# Designing a minibinder for an AbiEii/AbiGii family protein

The target is a nucleotidyl transferase AbiEii/AbiGii toxin family protein from an Actinomycetes bacterium.

Target sequence: MARQRTQPRFDPYGTLAALERERVTYIVIGAFARVIHGADEITRGIDLTPSTREENLRRLDLALEAINANRPDGREPSLQTTDFDAERVVEVSSDFGEVKIVPYPEGTRGYDDLRRAVTREPIGHGLRPSIASPGDLARMLSALGRERDIPKLLAMRRLIELDRGWTIER

Starting binder: DEEEEEAIKDLRELKKDFEKDKKKSKKEVEEEVEKVASKYSPEDANIAINFMLIFARKVNPELLDEL

Folding the sequences together gives this model.
Amino acid sequence: MARQRTQPRFDPYGTLAALERERVTYIVIGAFARVIHGADEITRGIDLTPSTREENLRRLDLALEAINANRPDGREPSLQTTDFDAERVVEVSSDFGEVKIVPYPEGTRGYDDLRRAVTREPIGHGLRPSIASPGDLARMLSALGRERDIPKLLAMRRLIELDRGWTIER
Amino acid sequence: DEEEEEAIKDLRELKKDFEKDKKKSKKEVEEEVEKVASKYSPEDANIAINFMLIFARKVNPELLDEL
Repeated sequence: MARQRTQPRFDPYGTLAALERERVTYIVIGAFARVIHGADEITRGIDLTPSTREENLRRLDLALEAINANRPDGREPSLQTTDFDAERVVEVSSDFGEVKIVPYPEGTRGYDDLRRAVTREPIGHGLRPSIASPGDLARMLSALGRERDIPKLLAMRRLIELDRGWTIER
Repeated sequence: DEEEEEAIKDLRELKKDFEKDKKKSKKEVEEEVEKVASKYSPEDANIAINFMLIFARKVNPELLDEL
């Protein structure tokens, strides 16, 4: 009986399904994107770079409302009216875990920059989210310049090598 | 977190097994994932299961339709 009204668990499938239902234009970045590419990480949140077009931010607000996403002070997200120059990362808590909206990740020019190398990765449940490339994920980690990210950078470089399949010699 | 570090080690080991045998059936994958996850709290087990299944589907796309 101790699990009655348990805390929200991290379930990226719930978040991604809501984004797809509302036809939000987004790219998954950060740790969960690295996990989808095969990195040995665990995360309890999902980071997103949306297109910042007004219509898309309206759709994103609807998707976040559908999963009961709230800002740290308990208010609903209002991405349509957010000044992203002042608030570089919008973090919300939802029924499916933490969600970070990062319109302009470090080292990038945002959605239009990242979309050039995006892949649609099947992850089950009929979902094929748009995922930033391993190269762009490494670029974002490098731009952050944190010493603790070095193992993550090395892991992404290795995944790039394995994905190319250029193991020609015997 | 010691439990998180142990889960990462288990994930890494299971991923190596999936890479060595990319044609495991749905039942085989589910049994191996559940066996590994059974040692964790319900919340941590759920997270670990999701990540292990993402990788299993990646190495064997036939599993994408077997939800």

All structures and binding outcomes here are computed predictions, not measurements.

## Round 1: D44E and F51K

Problem: Should I expect D44E with F51K to boost binding?

Solution: No, expect a steep decline, so the starting design remains the current lead. Binder Asp44 forms a salt bridge with target Arg44, while binder Phe51, also on helix 3, nestles among target Phe10, Phe32, Val35, Ile42 and Thr43. The variant cannot be placed reliably, plausibly because this greasy pocket disfavors a charge.

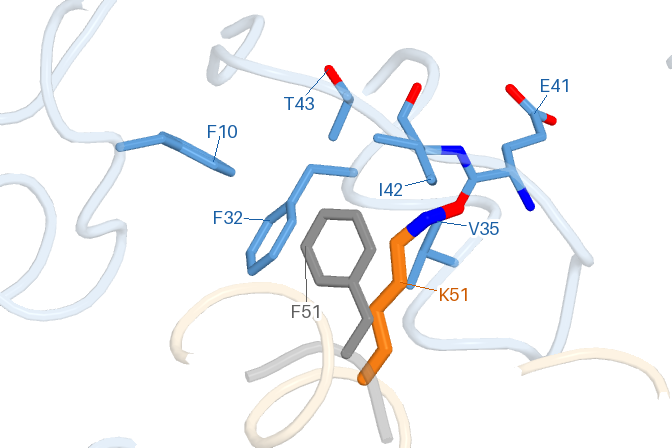
F51K, with the old side chain gray, the new one orange, and target residues including Phe10, Phe32 and Val35 blue. Here and below, any dashes link polar atoms that lie close in one sampled model; a bond that most other predictions lack is treated as absent in the text.

## Round 2: I47V and K58R

Problem: Is I47V with K58R likely to harm binding?

Solution: Yes, it is likely harmful. On helix 3, valine keeps isoleucine's contacts with target Phe10 and Arg44 and adds Ile42. Arginine forms a salt bridge with target Glu121, which lysine only grazed. Binder Asn46 stops packing against target Arg9, but the contacts do not clearly explain the decline.

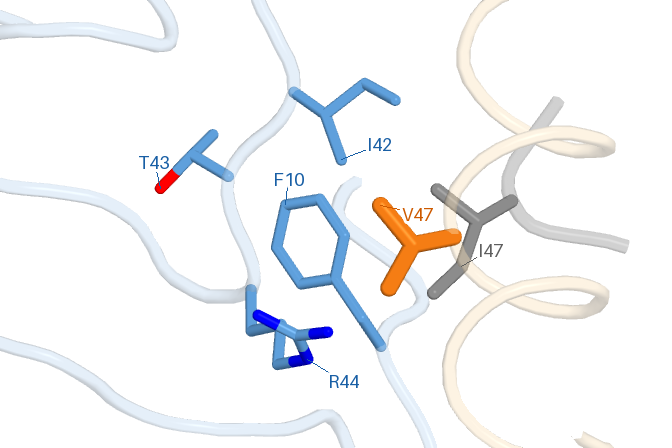
I47V beside target Phe10, Ile42 and Arg44.

## Round 3: I8R and L64M

Problem: Could you tell me whether I8R with L64M loses or gains affinity?

Solution: It loses much of its predicted affinity, and its position becomes uncertain. In the current lead, Ile8 on helix 1 lies against target Asp40 and Ile42, and Leu64 on helix 4 against target Pro122. Either replacement could upset that packing.

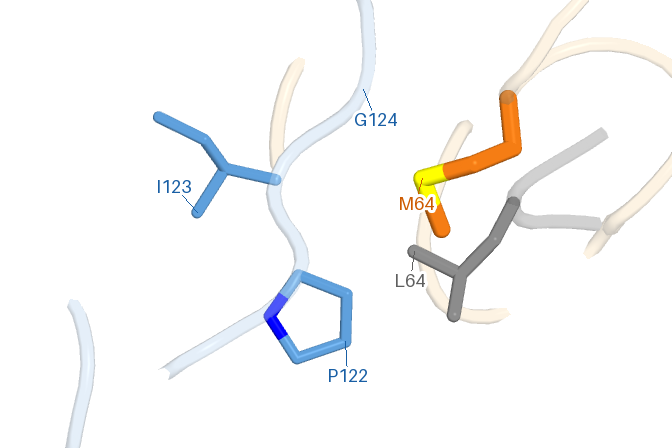
L64M near target Pro122 and Ile123.

## Round 4: I8A and F55H

Problem: Does I8A with F55H reduce binding?

Solution: Yes, it reduces predicted binding. Alanine scarcely reaches target Asp40 and Ile42, which binder Ile8 covered, while neither residue at binder position 55 makes lasting contact. Lost hydrophobic bulk is a reasonable suspect, though the edits are not separated.

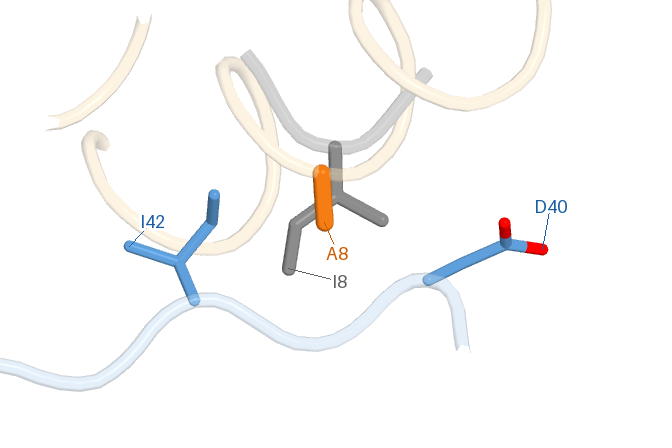
I8A beside target Asp40 and Ile42.

## Round 5: F51M and R57E

Problem: What is the binding consequence of F51M with R57E?

Solution: Reduced binding is predicted. Methionine retains target Val35 and Thr43 but gives up the ring's contacts with Phe10, Phe32 and Ile42. Farther along helix 3, glutamate loses binder Arg57's hydrogen bonds to target Tyr13 and the Ile123 backbone. New packing elsewhere apparently cannot compensate.

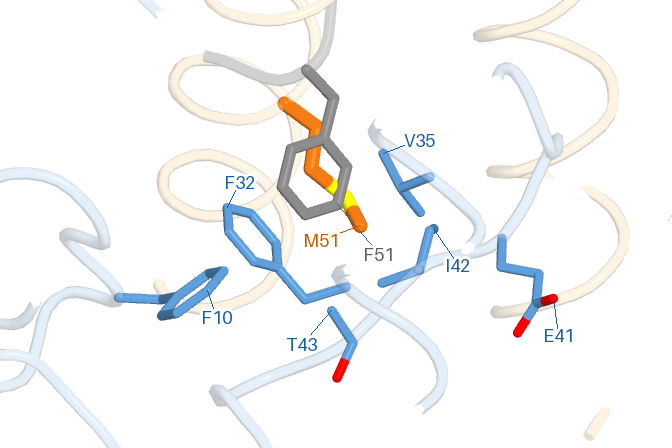
F51M among target Phe10, Phe32 and Val35.

## Round 6: L11M and N46W

Problem: Should I prioritize L11M with N46W?

Solution: No, predicted binding falls sharply. Binder Asn46 on helix 3 packs against and hydrogen-bonds to target Arg9, whereas tryptophan finds no stable partner, perhaps being too bulky for this polar spot. Binder position 11 only brushes the target before and after.

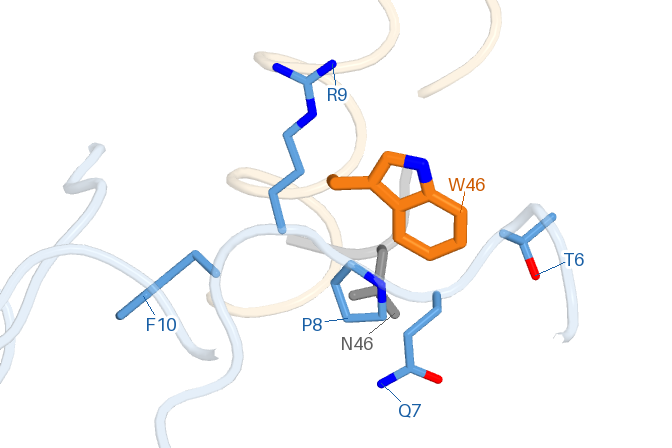
N46W near target Pro8, Arg9 and Phe10.

## Round 7: N50M and L67D

Problem: Should I expect N50M with L67D to boost binding?

Solution: Yes, a boost is likely, and both edits enter the current lead. Binder Asn50 on helix 3 hardly reached target Phe10 and Asp11, but methionine settles against target Phe10, Pro12 and Tyr13. A flexible nonpolar chain probably suits these rings. The binder's last residue loses a faint contact with target His125, and its contribution is unresolved.

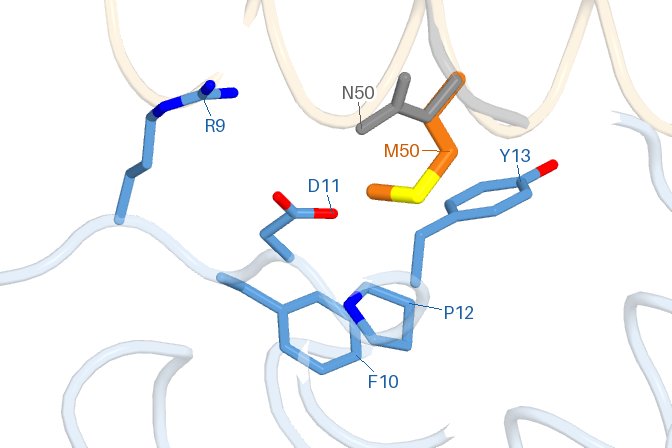
N50M beside target Phe10, Pro12 and Tyr13.

## Round 8: D1S and L64I

Problem: Is D1S with L64I likely to harm binding?

Solution: No, it is likely beneficial, and both edits carry forward. Binder position 1 makes no lasting contact either way, and position 64 keeps target Pro122. Binder Ile54 now meets target Ile36, and binder Arg57 packs against target Ile123, so the benefit may be indirect.

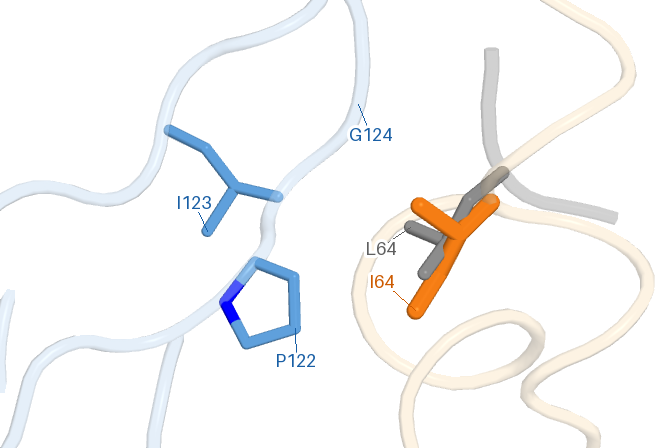
L64I near target Pro122 and Ile123.

## Round 9: K15M, E43Q and D67N

Problem: Does combining K15M, E43Q and D67N lose or gain affinity?

Solution: It loses predicted affinity heavily, leaving no dependable bound arrangement. Binder Lys15 on helix 1 pairs with target Asp40 and hydrogen-bonds to the Gly38 and Ala39 backbone, which methionine cannot reproduce. The other edits neutralize binder Glu43, beside target Arg9, and binder Asp67, now bonded to target His125's backbone. Any of these could matter.

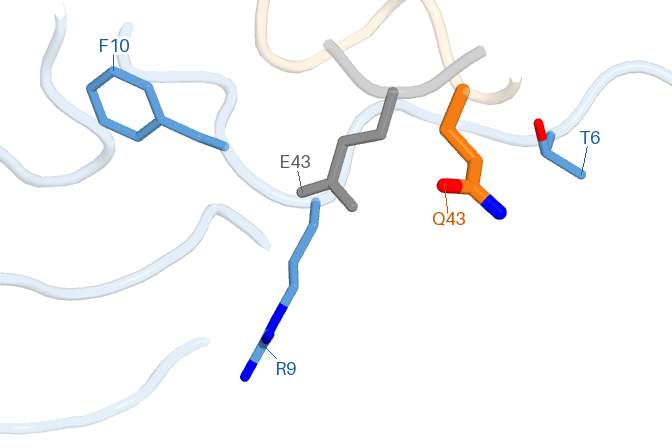
E43Q, overlaid on the earlier design's pose, near target Arg9 and Phe10.

## Round 10: E43K and D67S

Problem: Does E43K with D67S reduce binding?

Solution: Yes, modelled binding drops greatly, and no convincing complex emerges. Lysine replaces a helix 3 glutamate that rests against target Arg9, so repulsion is plausible. Serine might also disturb the binder's terminal contact with target His125.

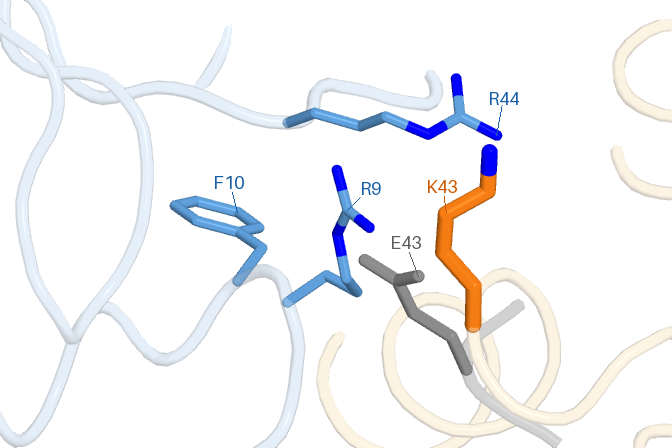
E43K near target Arg9 and Arg44.

## Round 11: I54R, I64L and D67L

Problem: What do I54R, I64L and D67L together mean for binding?

Solution: Greatly reduced binding is predicted. Binder Ile54 lay against target Phe32 and Ile36, a nonpolar surface probably unsuited to arginine, which merely skims target Val35. Binder position 64 trades target Pro122 for Ile123, and position 67 loses its hydrogen bond to target His125. The binder shifts, breaking its Lys15 bonds to the target backbone.

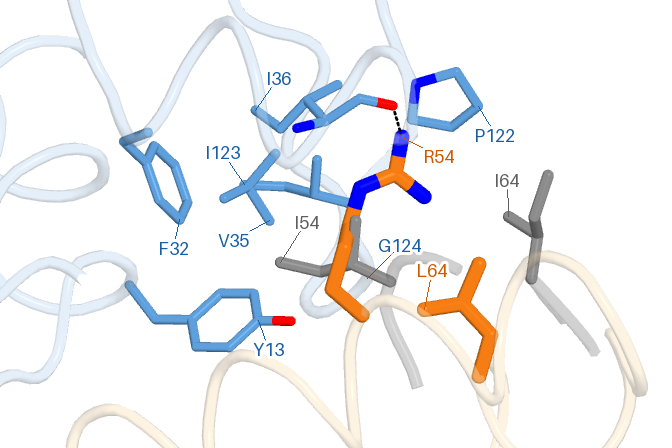
I54R and I64L with target Phe32, Ile36, Pro122 and Ile123.

## Round 12: A7L, K22P and D44L

Problem: Should I prioritize A7L with K22P and D44L?

Solution: Yes, predicted binding rises, and all three join the current lead. Binder position 7 on helix 1 keeps target Ile42, and loop position 22 stays off the interface. Binder Leu44 gives up aspartate's salt bridge to target Arg44, but binder Glu4 and Glu43 take over. That exchange may outweigh losses elsewhere, including binder Arg57's bond to target Tyr13, though no single edit can be credited.

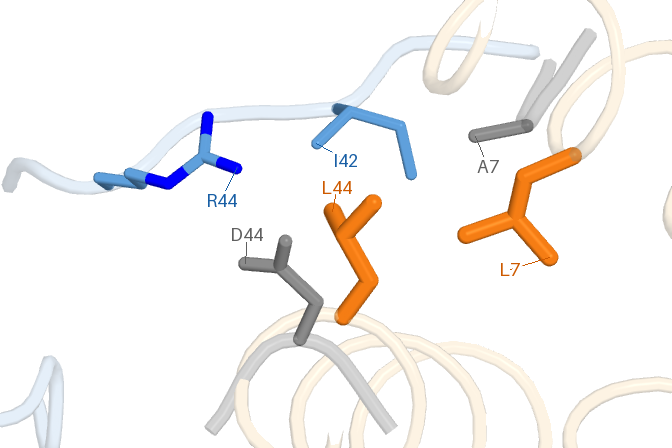
D44L and A7L beside target Ile42 and Arg44.

## Round 13: L7K and F51Y

Problem: Should I expect L7K with F51Y to boost binding?

Solution: No, expect a large decline. Lysine abandons binder Leu7's contact with target Ile42. Tyrosine hydrogen-bonds to target Thr43's backbone but loses packing with Phe10, Ile42 and Thr43. Both edits add polarity where nonpolar groups seem preferred.

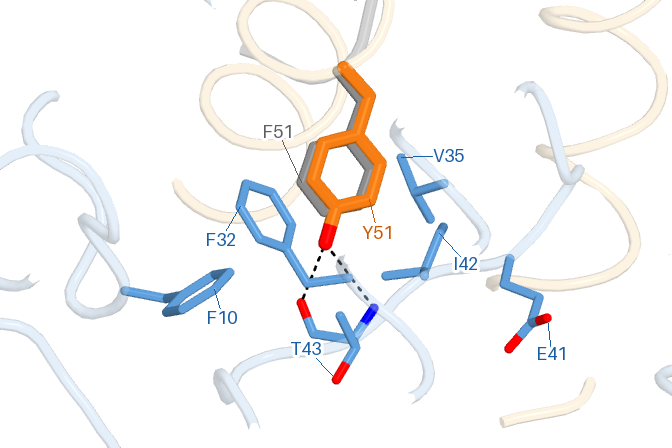
F51Y among target Phe10, Ile42 and Thr43.

## Round 14: F51L and R57K

Problem: Is F51L with R57K likely to harm binding?

Solution: Yes, it is likely very harmful. Leucine keeps target Phe32, Val35 and Ile42 but misses Phe10 and Thr43, suggesting an underfilled pocket. Lysine preserves arginine's packing against target Ile123 and adds a backbone hydrogen bond, while binder Lys15 loses its bond to target Gly38.

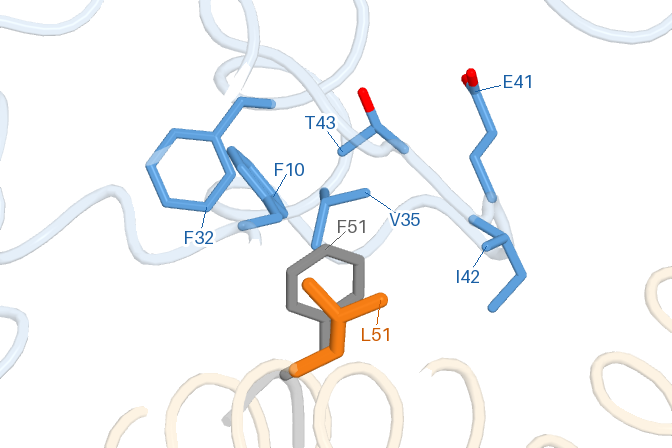
F51L among target Phe10, Phe32 and Thr43.

## Round 15: F51P and K58M

Problem: Would F51P with K58M lose or gain affinity against the current lead?

Solution: It is predicted to lose a great deal. Proline retains only target Val35 from the pocket and may distort helix 3. Binder position 58 moves from target His37 to Ile36, and the whole binder shifts.

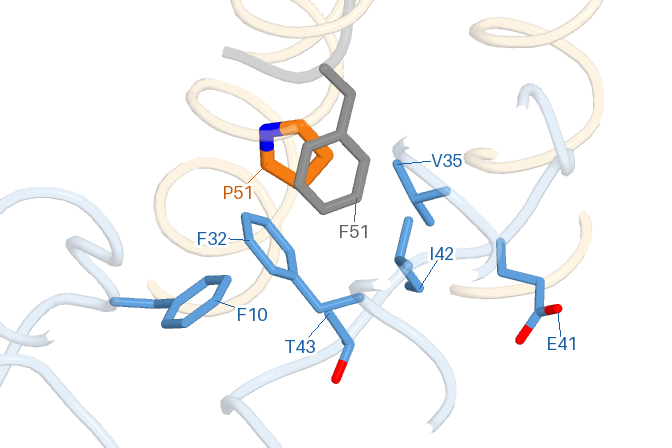
F51P among target Phe32, Val35 and Ile42.

## Round 16: F51L and K58R

Problem: Does F51L with K58R reduce binding?

Solution: Yes, it reduces predicted binding. Leucine again covers less of the pocket, this time missing target Val35 and Thr43. Arginine keeps lysine's contact with target His37 and adds hydrogen bonds to the Ile36 and His37 backbone, which may explain why the decline is milder than in round 14.

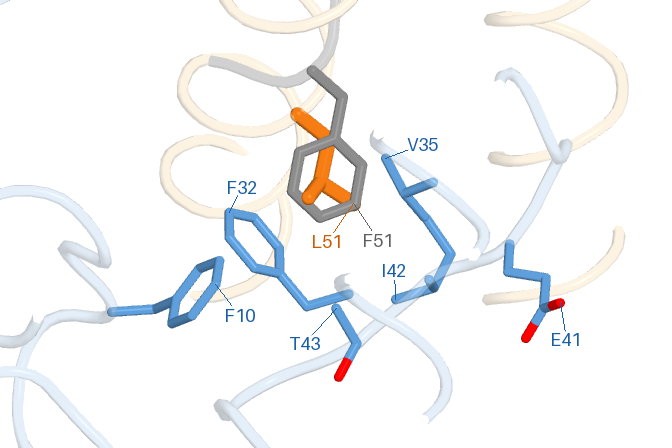
F51L among target Phe32, Val35 and Thr43.

## Round 17: L7V, M50Q and L63N

Problem: How would you summarize the effect of L7V, M50Q and L63N?

Solution: Much weaker binding is expected. Glutamine exchanges binder Met50's packing against target Pro12 and Tyr13 for a hydrogen bond to target Phe10's backbone, possibly a poor trade. Binder Val7 still reaches target Ile42. Binder position 63 remains off the interface, but its neighbor Ile64 loses target Pro122.

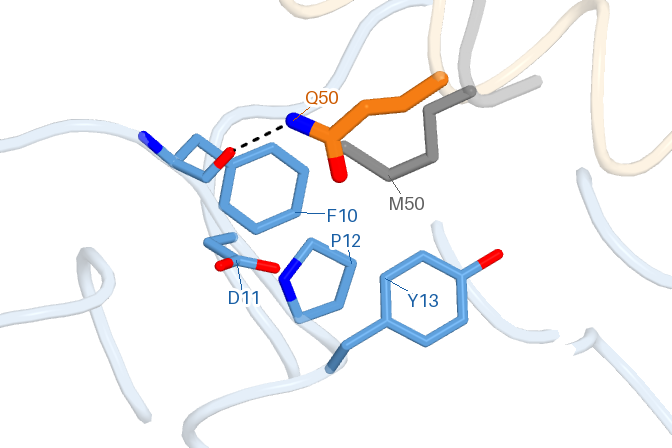
M50Q beside target Phe10, Pro12 and Tyr13.

## Round 18: L7A and E19L

Problem: Should I prioritize L7A with E19L?

Solution: There is no particular reason to, since predicted binding is about unchanged, and the current lead stays. Alanine contacts target Ile42 as leucine did, and binder Leu44 now joins it. Binder position 19 on helix 1 has no steady partner either way. Leucine's extra bulk at position 7 appears dispensable.

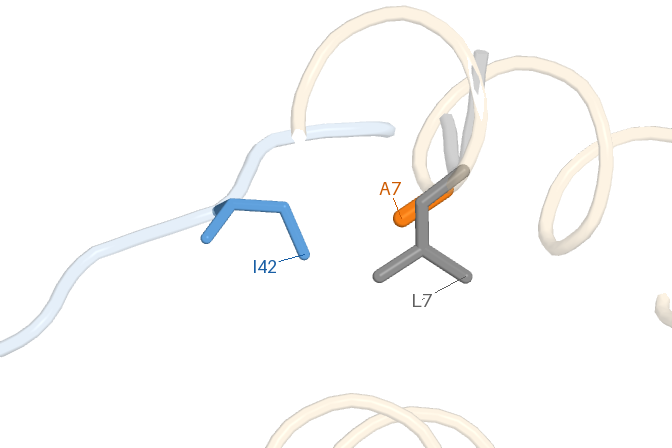
L7A beside target Ile42.

## Round 19: F51Y and R57Y

Problem: Should I expect F51Y with R57Y to boost binding?

Solution: No, expect a sharp decline. Binder Tyr51 again bonds to target Thr43's backbone and loses target Phe10, suggesting that the hydroxyl displaces the ring. Binder Tyr57 keeps arginine's contact with target Ile123 and adds Gly124, though it could share the blame.

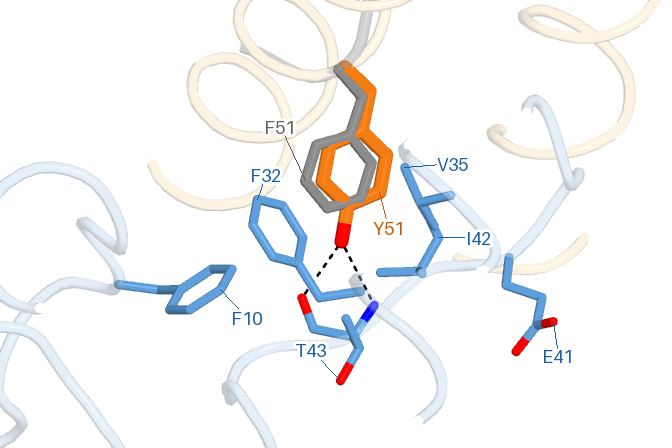
F51Y among target Phe10, Phe32 and Thr43.

## What this target wants from a binder

The best design comes from round 12 and carries D1S, A7L, K22P, D44L, N50M, L64I and L67D. Its interface is confidently modelled, and its predicted binding is far better than the starting design's.

Final binder: SEEEEELIKDLRELKKDFEKDPKKSKKEVEEEVEKVASKYSPELANIAIMFMLIFARKVNPELIDED

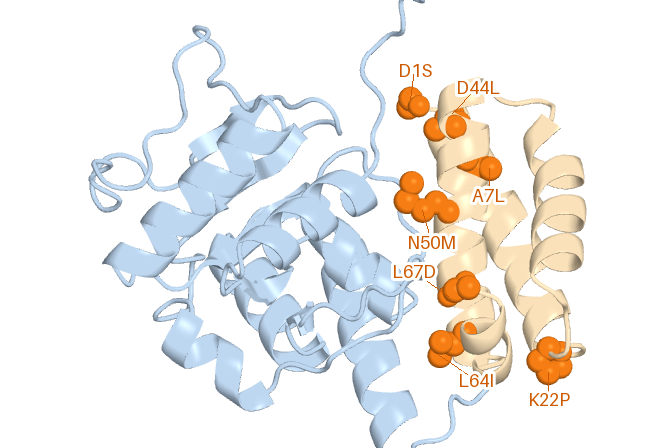
The final complex, with the target pale blue, the binder pale orange and side chains that differ from the start as orange spheres.

The predictions favor a hydrophobic face on binder helix 3: Phe51 in the pocket of target Phe10, Phe32, Val35, Ile42 and Thr43, Met50 against target Pro12 and Tyr13, and Ile54 against target Phe32, Ile36 and Ile123. Every variant replacing Phe51 fares worse, although each carries another edit. Nonpolar side chains at binder positions 7 and 8 cover target Ile42, with bulk apparently mattering more at 8, and binder Ile64 covers target Pro122.

Around this core, the predictions favor complementary charges: binder Arg12 and Lys15 for target Asp40, and binder Glu4 and Glu43 for target Arg44. They disfavor variants that remove the charge of Lys15, reverse that of Glu43, or put polar groups into the hydrophobic face, even when a new hydrogen bond results.